Biochemist: The target is thioredoxin from Cavenderia fasciculata: MSYIEPKSAQEFDSAIESALKNDPYVVIYYTATWCGPCRAIAPVFTKSSQDNTNVKFFKVDIDLTQESPRVATISSVPKFEFYKSGSKVSEFAGASAANLNKSVADLQA

The starting binder is this nanobody: QVQLQESGGGLVQPGGSLRLSCAASGSIISRSAVGWYRQAPGKQREPVAISEDYSNIRYAEPVKGRFTISRDNAQNKVYLQMNSLKPEDTAVYYCWLGDYDTGRYSWGQGTQVTVSS

Structure prediction before any mutation:
């Protein structure tokens, strides 16, 4: 499995806290099953997670994780957040393959 | 811009009923996921009823059999019928909408429901 897919807000909060503490590069992809643009970008996200094994990827269904403080601030999907050494260095909303690929590359540069 | 306006909250005795209504504008509910969330004092917002589409409706376990979500596409409204109300149902109830085409979602301002003798 190339990414972590939390099934609850508690699972997400626990896993993301650990990842931000222990992993140098973390990507969070917020998604929902009803979201058309999310379906469009999903293959690109999956391939990115397979190609970048030094990066910890999260796929977060907002409807399963609404109790999480991180999810409570999300107002659109797909949404991507990029963390380096525990600090958010960039984010964007929308189904842009170019932005995703560039951001993952920049994260590791 | 999507706007959601809830109504129908109020004070009710245990065992009573209320029907919440949510009028949507700026988005079409037949092309949207819709739902109701609630937030009790000192607690996190939690899902109550989520209708991803007409075939996929989920209810939180404490409200199953008592609450029913429904839609009126002609008036672009979402409803929550709440029966057999209990004091633990006291909360602010928020209408919620997620647009299938854009991925944007919005919350209403909330309507207070208080169940007390």
């Amino acid at each position: 499995m190339s990414y972590i897919e939390p099934k609850s807000a508690q699972e997400f909060d626990s896993a993301i806290e650990s990842a931000l503490k222990n992993d140098p590069y973390v990507v969070i992809y917020y998604t929902a099953t009803w979201c058309g643009p999310c379906r469009a970008i999903a293959p690109v996200f999956t391939k990115s997670s397979q190609d970048n094994t030094n990066v910890k990827f999260f796929k977060v269904d907002i409807d399963l994780t609404q109790e999480s403080p991180r999810v409570a601030t999300i107002s659109s999907v797909p949404k991507f957040e990029f963390y380096k050494s525990g600090s958010k260095v960039s984010e964007f909303a929308g189904a842009s393959a170019a932005n995703l690929n560039k951001s993952v590359a920049d994260l590791q540069a | 811009q999507v706007q959601l306006q809830e109504s129908g909250g109020g004070l009710v005795q245990p065992g009573g009923s209320l029907r919440l209504s949510c009028a949507a504008s700026g988005s079409i509910i037949s092309r949207s996921a819709v739902g109701w969330y609630r937030q009790a004092p000192g607690k996190q917002r939690e899902p109550v009823a989520i209708s991803e589409d007409y075939s996929n409706i989920r209810y939180a376990e404490p409200v199953k059999g008592r609450f029913t979500i429904s839609r009126d596409n002609a008036q672009n409204k979402v409803y929550l019928q709440m029966n057999s109300l209990k004091p633990e149902d006291t909360a602010v109830y928020y209408c919620w909408l997620g647009d299938y085409d854009t991925g944007r979602y919005s919350w209403g301002q909330g309507t207070q429901v208080t169940v007390s003798s």

Where do they meet?

Structural biologist: Around the target's Trp34. Numbering runs sequentially along each chain, not by an antibody scheme. The binder's Ala33, Trp96, Tyr100 and Tyr105 gather on that tryptophan, while its CDR3 loop makes backbone hydrogen bonds with the target's Ser75 and Val77. Its framework rests against the target's Gln66 and Glu67. All structures and binding outcomes here are computational predictions, plausible guesses rather than measured results.

Biochemist: With that design as the baseline, how do you rate Gly103→Asp in CDR3?

Structural biologist: Very harmful, most likely. Glycine makes a backbone hydrogen bond with the target's Val77, but with aspartate the model finds no reliable way to dock. Burying a charge in this largely nonpolar patch may be costly.

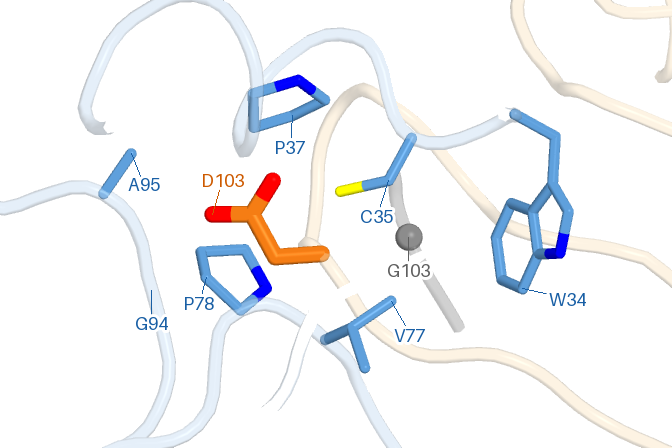
Gly103→Asp near the target's Trp34, Pro37 and Val77, with the old side chain gray, the new one orange and target residues blue. The close-ups each come from a single predicted structure, whose polar contacts are dashed; a bond that most other predictions lack is treated as absent in the text.

Biochemist: How would binding shift with Tyr100→Glu, also in CDR3?

Structural biologist: It would probably not shift. The backbone bond to the target's Gly36 survives, while packing on Trp34 goes, as does the binder's Arg104 contact with Ser76. The ring seems dispensable here.

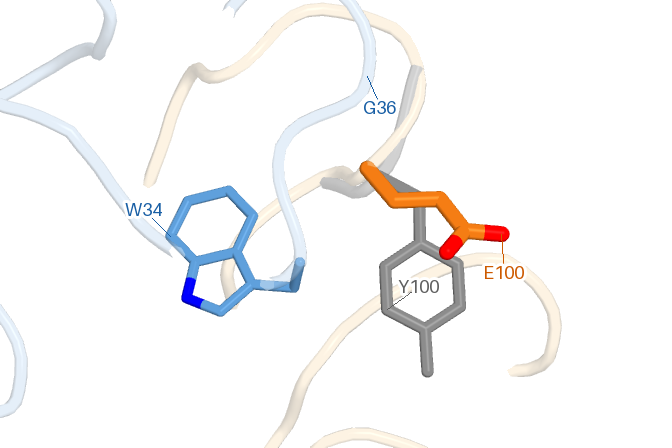
Tyr100→Glu beside the target's Trp34 and Gly36.

Biochemist: Does Tyr105→Met, further along that loop, leave binding better or worse?

Structural biologist: Far better, by prediction, and it becomes the baseline. Both residues pack against the target's Trp34, Ile62, Ile74, Ser75 and Ser76, and keep a backbone bond to Ser75. Methionine gives up the hydrogen bond to Ile74's backbone, so I infer that a flexible, nonpolar chain fits this hollow better than a rigid ring.

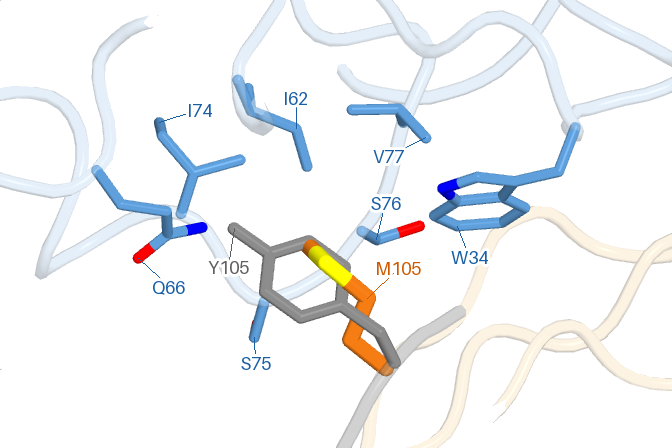
Tyr105→Met among the target's Trp34, Ile62, Ile74, Ser75 and Ser76.

Biochemist: Does the neighboring swap, Arg104→Met, enhance affinity?

Structural biologist: No, predicted affinity is comparable, so arginine stays. Either side chain only grazes the target's Ser75 and Ser76, which suggests the charge matters little. The binder's Glu52 picks up contact with Trp34, to no evident benefit.

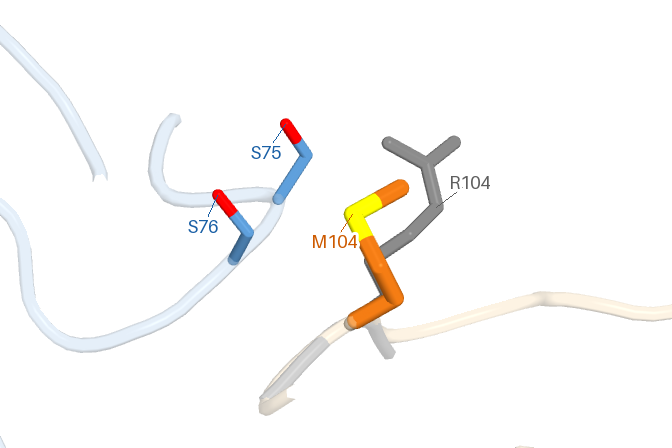
Arg104→Met next to the target's Ser75 and Ser76.

Biochemist: What is your rating of Gly103→Lys?

Structural biologist: Most likely very harmful. In place of glycine's bond to the target's Val77, there is no trustworthy pose at all. Both charge signs now fare badly, perhaps because neither finds a partner here.

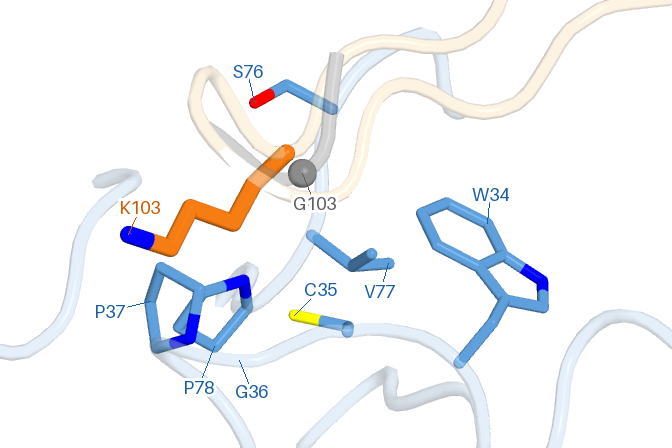
Gly103→Lys laid onto the earlier pose, near the target's Pro37, Ser76 and Val77.

Biochemist: And how would binding respond to Gly103→Phe?

Structural biologist: It would likely weaken greatly. The Val77 bond holds and the ring reaches the target's Pro37 and Gly94, but the nanobody shifts. Its Ala33 and Tyr100 leave Trp34, and its Tyr37 trades Gln66 for hydrogen bonds to Trp34 and Asp63. The ring may be awkward to accommodate, though the contacts alone don't explain so large a drop.

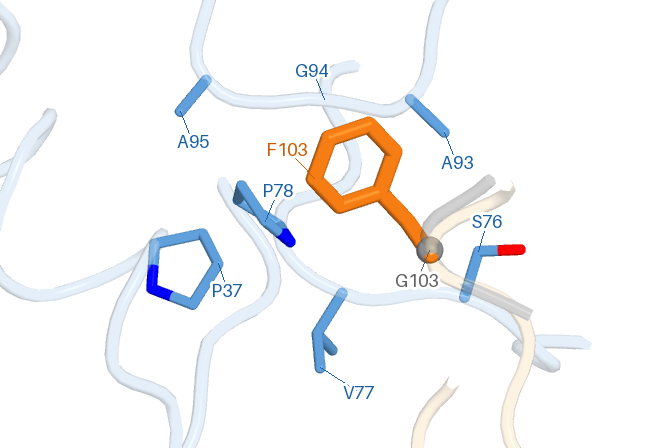
Gly103→Phe with the old binder laid onto the new pose, near the target's Pro37, Val77 and Gly94.

Biochemist: In CDR2, is Arg58→Leu better or worse than the baseline?

Structural biologist: Far worse, the model says. Arginine only brushes the target's Asp63, and leucine makes no lasting contact. Losing a positive charge near that carboxylate could matter, but this is a big penalty for so light a touch.

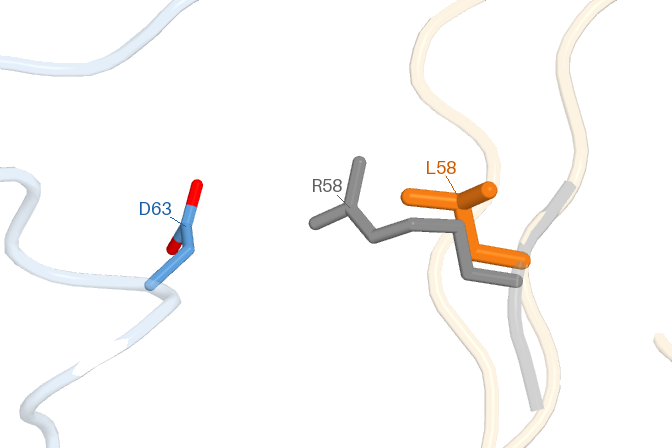
Arg58→Leu near the target's Asp63.

Biochemist: Does Tyr100→Leu raise affinity?

Structural biologist: No, it is predicted to diminish. Leucine keeps both the packing on the target's Trp34 and the Gly36 backbone bond, and the binder's Pro47 and Glu52 even gain contacts with Gln66 and Trp34, respectively. The contacts don't account for the loss.

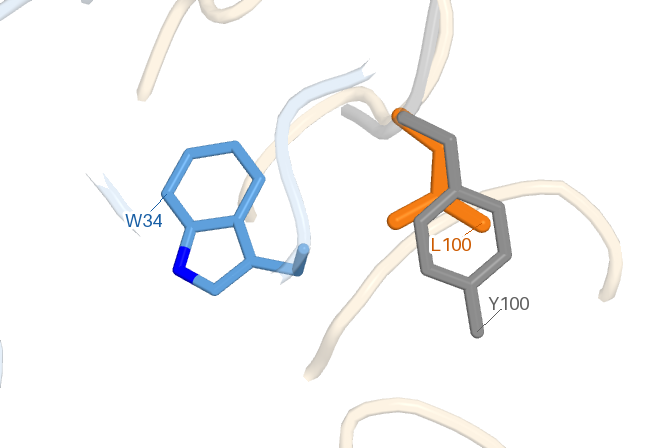
Tyr100→Leu against the target's Trp34.

Biochemist: How do you rate Gly103→Thr?

Structural biologist: Strongly harmful, in all likelihood. The pose that bonds glycine to the target's Val77 gives way to an uncertain one. Threonine branches right beside the backbone, which may crowd that close pairing.

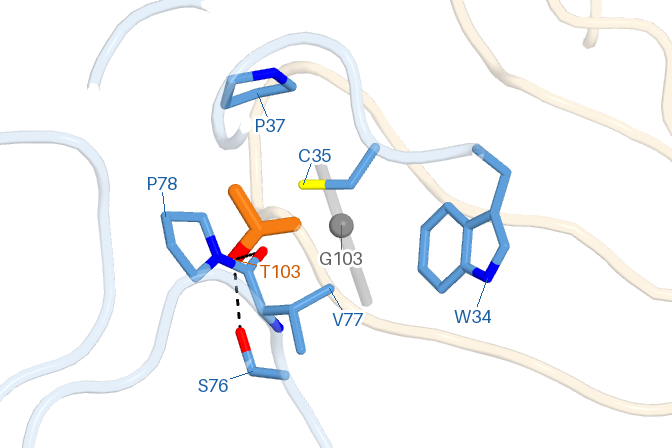
Gly103→Thr near the target's Trp34, Pro37 and Val77.

Biochemist: What would Ser55→Asp in CDR2 do to binding?

Structural biologist: Probably nothing, so serine stays. Neither residue holds a contact with the target, and the charge presumably faces solvent. The binder's Pro47 gains contact with Gln66 without changing the outcome.

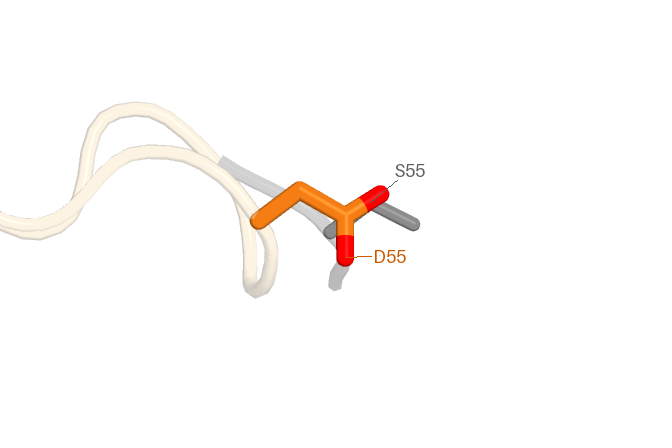
Ser55→Asp, with no target residue close enough to draw.

Biochemist: Tell me whether Gly103→Val binds better or worse.

Structural biologist: Much worse, by prediction. Again no dependable pose replaces the one with the bond to the target's Val77. Valine is shaped like threonine but has no hydroxyl, which points to branching as their shared difficulty.

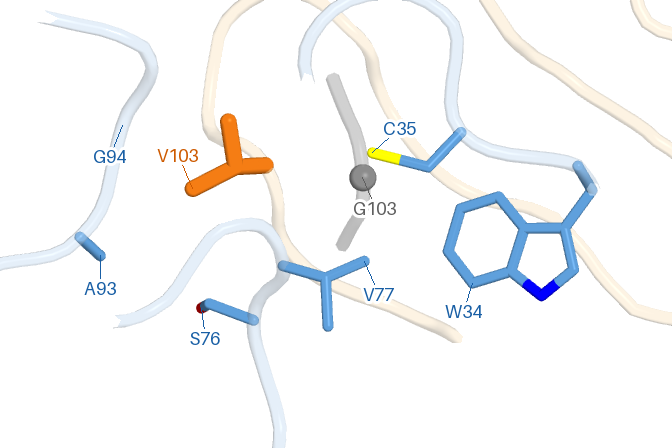
Gly103→Val near the target's Trp34, Val77 and Gly94.

Biochemist: Is affinity enhanced by Tyr100→His?

Structural biologist: No, it is expected to be comparable, and tyrosine stays. Histidine preserves the contacts with the target's Trp34 and Gly36. Since glutamate is tolerated and leucine does worse, this position may prefer some polarity.

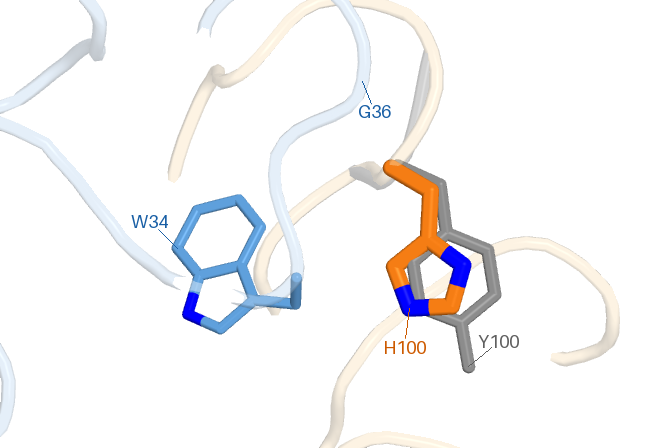
Tyr100→His beside the target's Trp34 and Gly36.

Biochemist: Rate Gly98→Tyr, in CDR3.

Structural biologist: Beneficial, most likely, and it joins Met105 in the baseline. Glycine hardly reaches the target's Trp34, whereas tyrosine packs on Trp34, Pro37 and Val77 and hydrogen-bonds to Val77's backbone. It appears to fill empty space while satisfying its hydroxyl.

The nanobody also moves: its Ala33 and Tyr100 leave Trp34, and its Tyr37 leaves Gln66 to bond with Trp34 and Asp63. The same exchanges accompany Gly103→Phe, so they alone are unlikely to explain the gain.

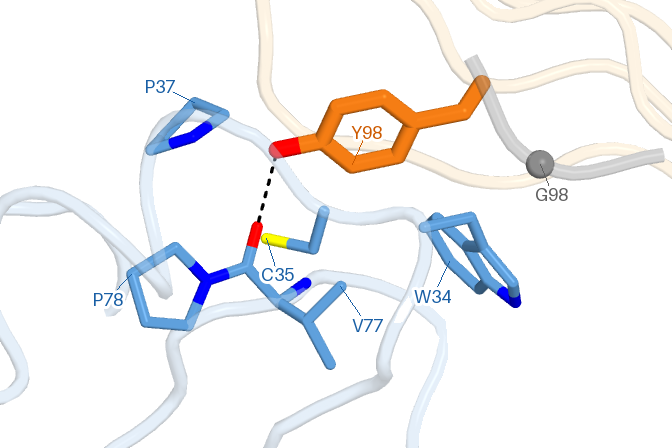
Gly98→Tyr among the target's Trp34, Pro37 and Val77.

Biochemist: How would binding change with Glu52→Asp in CDR2?

Structural biologist: It would likely weaken. In this pose glutamate lies against the target's Trp34 and forms a salt bridge with Arg39. Aspartate, one carbon shorter, loses the packing and only skims Arg39. Reach seems to matter as well as charge.

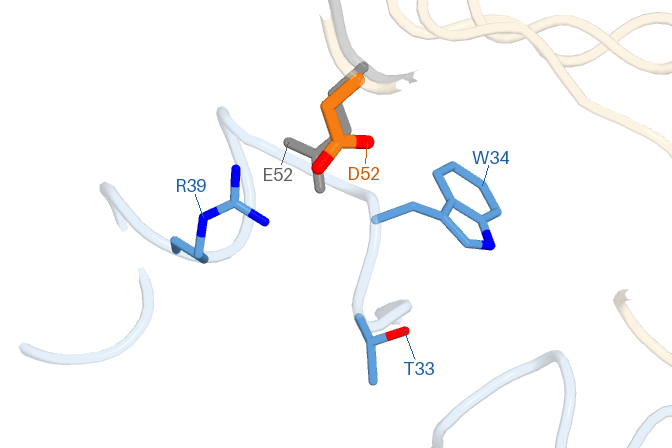
Glu52→Asp near the target's Thr33, Trp34 and Arg39.

Biochemist: Is nearby Ile50→Val better or worse?

Structural biologist: Worse, as modelled. Isoleucine sits against the target's Trp34, and valine scarcely gets there. Removing one carbon probably loosens the nonpolar wall around that ring.

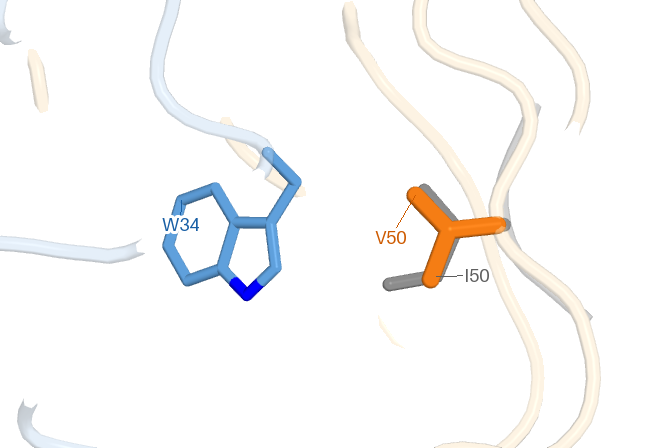
Ile50→Val beside the target's Trp34.

Biochemist: Does Arg58→Tyr improve affinity?

Structural biologist: No, predicted affinity falls sharply. Arginine now hydrogen-bonds to the target's Thr33, while tyrosine keeps no stable contact. Together with the leucine step, that suggests a need for arginine's long reach and charged tip.

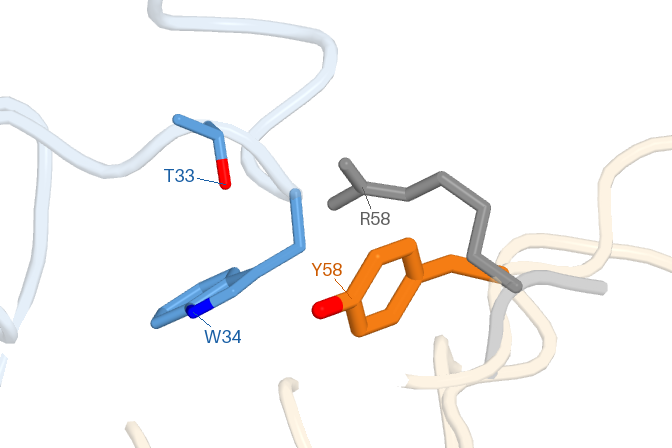
Arg58→Tyr near the target's Thr33 and Trp34.

Biochemist: How do you rate Gly103→Met?

Structural biologist: Most likely beneficial, and it is carried forward. Methionine retains the backbone bond to the target's Val77, adds a backbone hydrogen bond to Ser76, and packs on Pro37 and Gly94, although the binder's Met105 loses contact with Ser76. Being uncharged, unbranched and flexible may let it fit where the others struggle. But only methionine is tried with Tyr98 present, so that background may contribute.

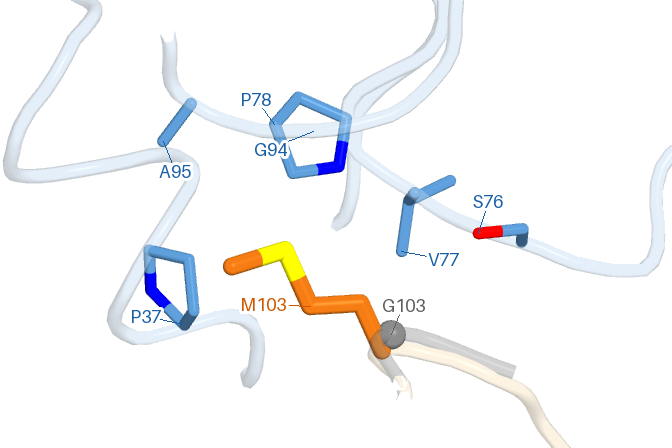
Gly103→Met among the target's Pro37, Ser76, Val77 and Gly94.

Biochemist: Which design comes out best overall?

Structural biologist: The one with Gly98→Tyr/Gly103→Met/Tyr105→Met, predicted to bind far better than the start, with a confidently modelled interface: QVQLQESGGGLVQPGGSLRLSCAASGSIISRSAVGWYRQAPGKQREPVAISEDYSNIRYAEPVKGRFTISRDNAQNKVYLQMNSLKPEDTAVYYCWLYDYDTMRMSWGQGTQVTVSS

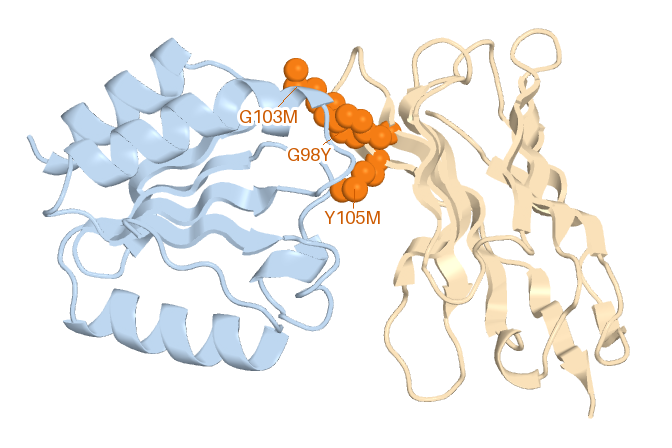
The whole final complex, with the target pale blue, the binder pale orange and side chains that differ from the start as orange spheres.

Biochemist: So what does this target want from a binder?

Structural biologist: The predictions favor enclosing its Trp34 with the binder's Ile50, Glu52, Trp96, Tyr98 and Met105, while CDR3 pairs backbones with the target's Ser75 and Val77. They favor flexible, nonpolar methionine at binder position 105, tyrosine's ring and hydroxyl at 98, and, alongside that tyrosine, methionine at 103. Around the edge, they favor a full-length glutamate at 52 for the target's Arg39, and arginine at 58 for its Thr33. The binder's framework Tyr37 bonds with the target's Trp34 and Asp63, though no swap tests it.

Binder positions 55 and 104 tolerate the swaps tried, and 100 accepts glutamate or histidine. The predictions argue against leucine at 100, shortening 50 or 52, and leucine or tyrosine at 58. At 103, at least without Tyr98, they disfavor charge, branching beside the backbone and a bulky ring.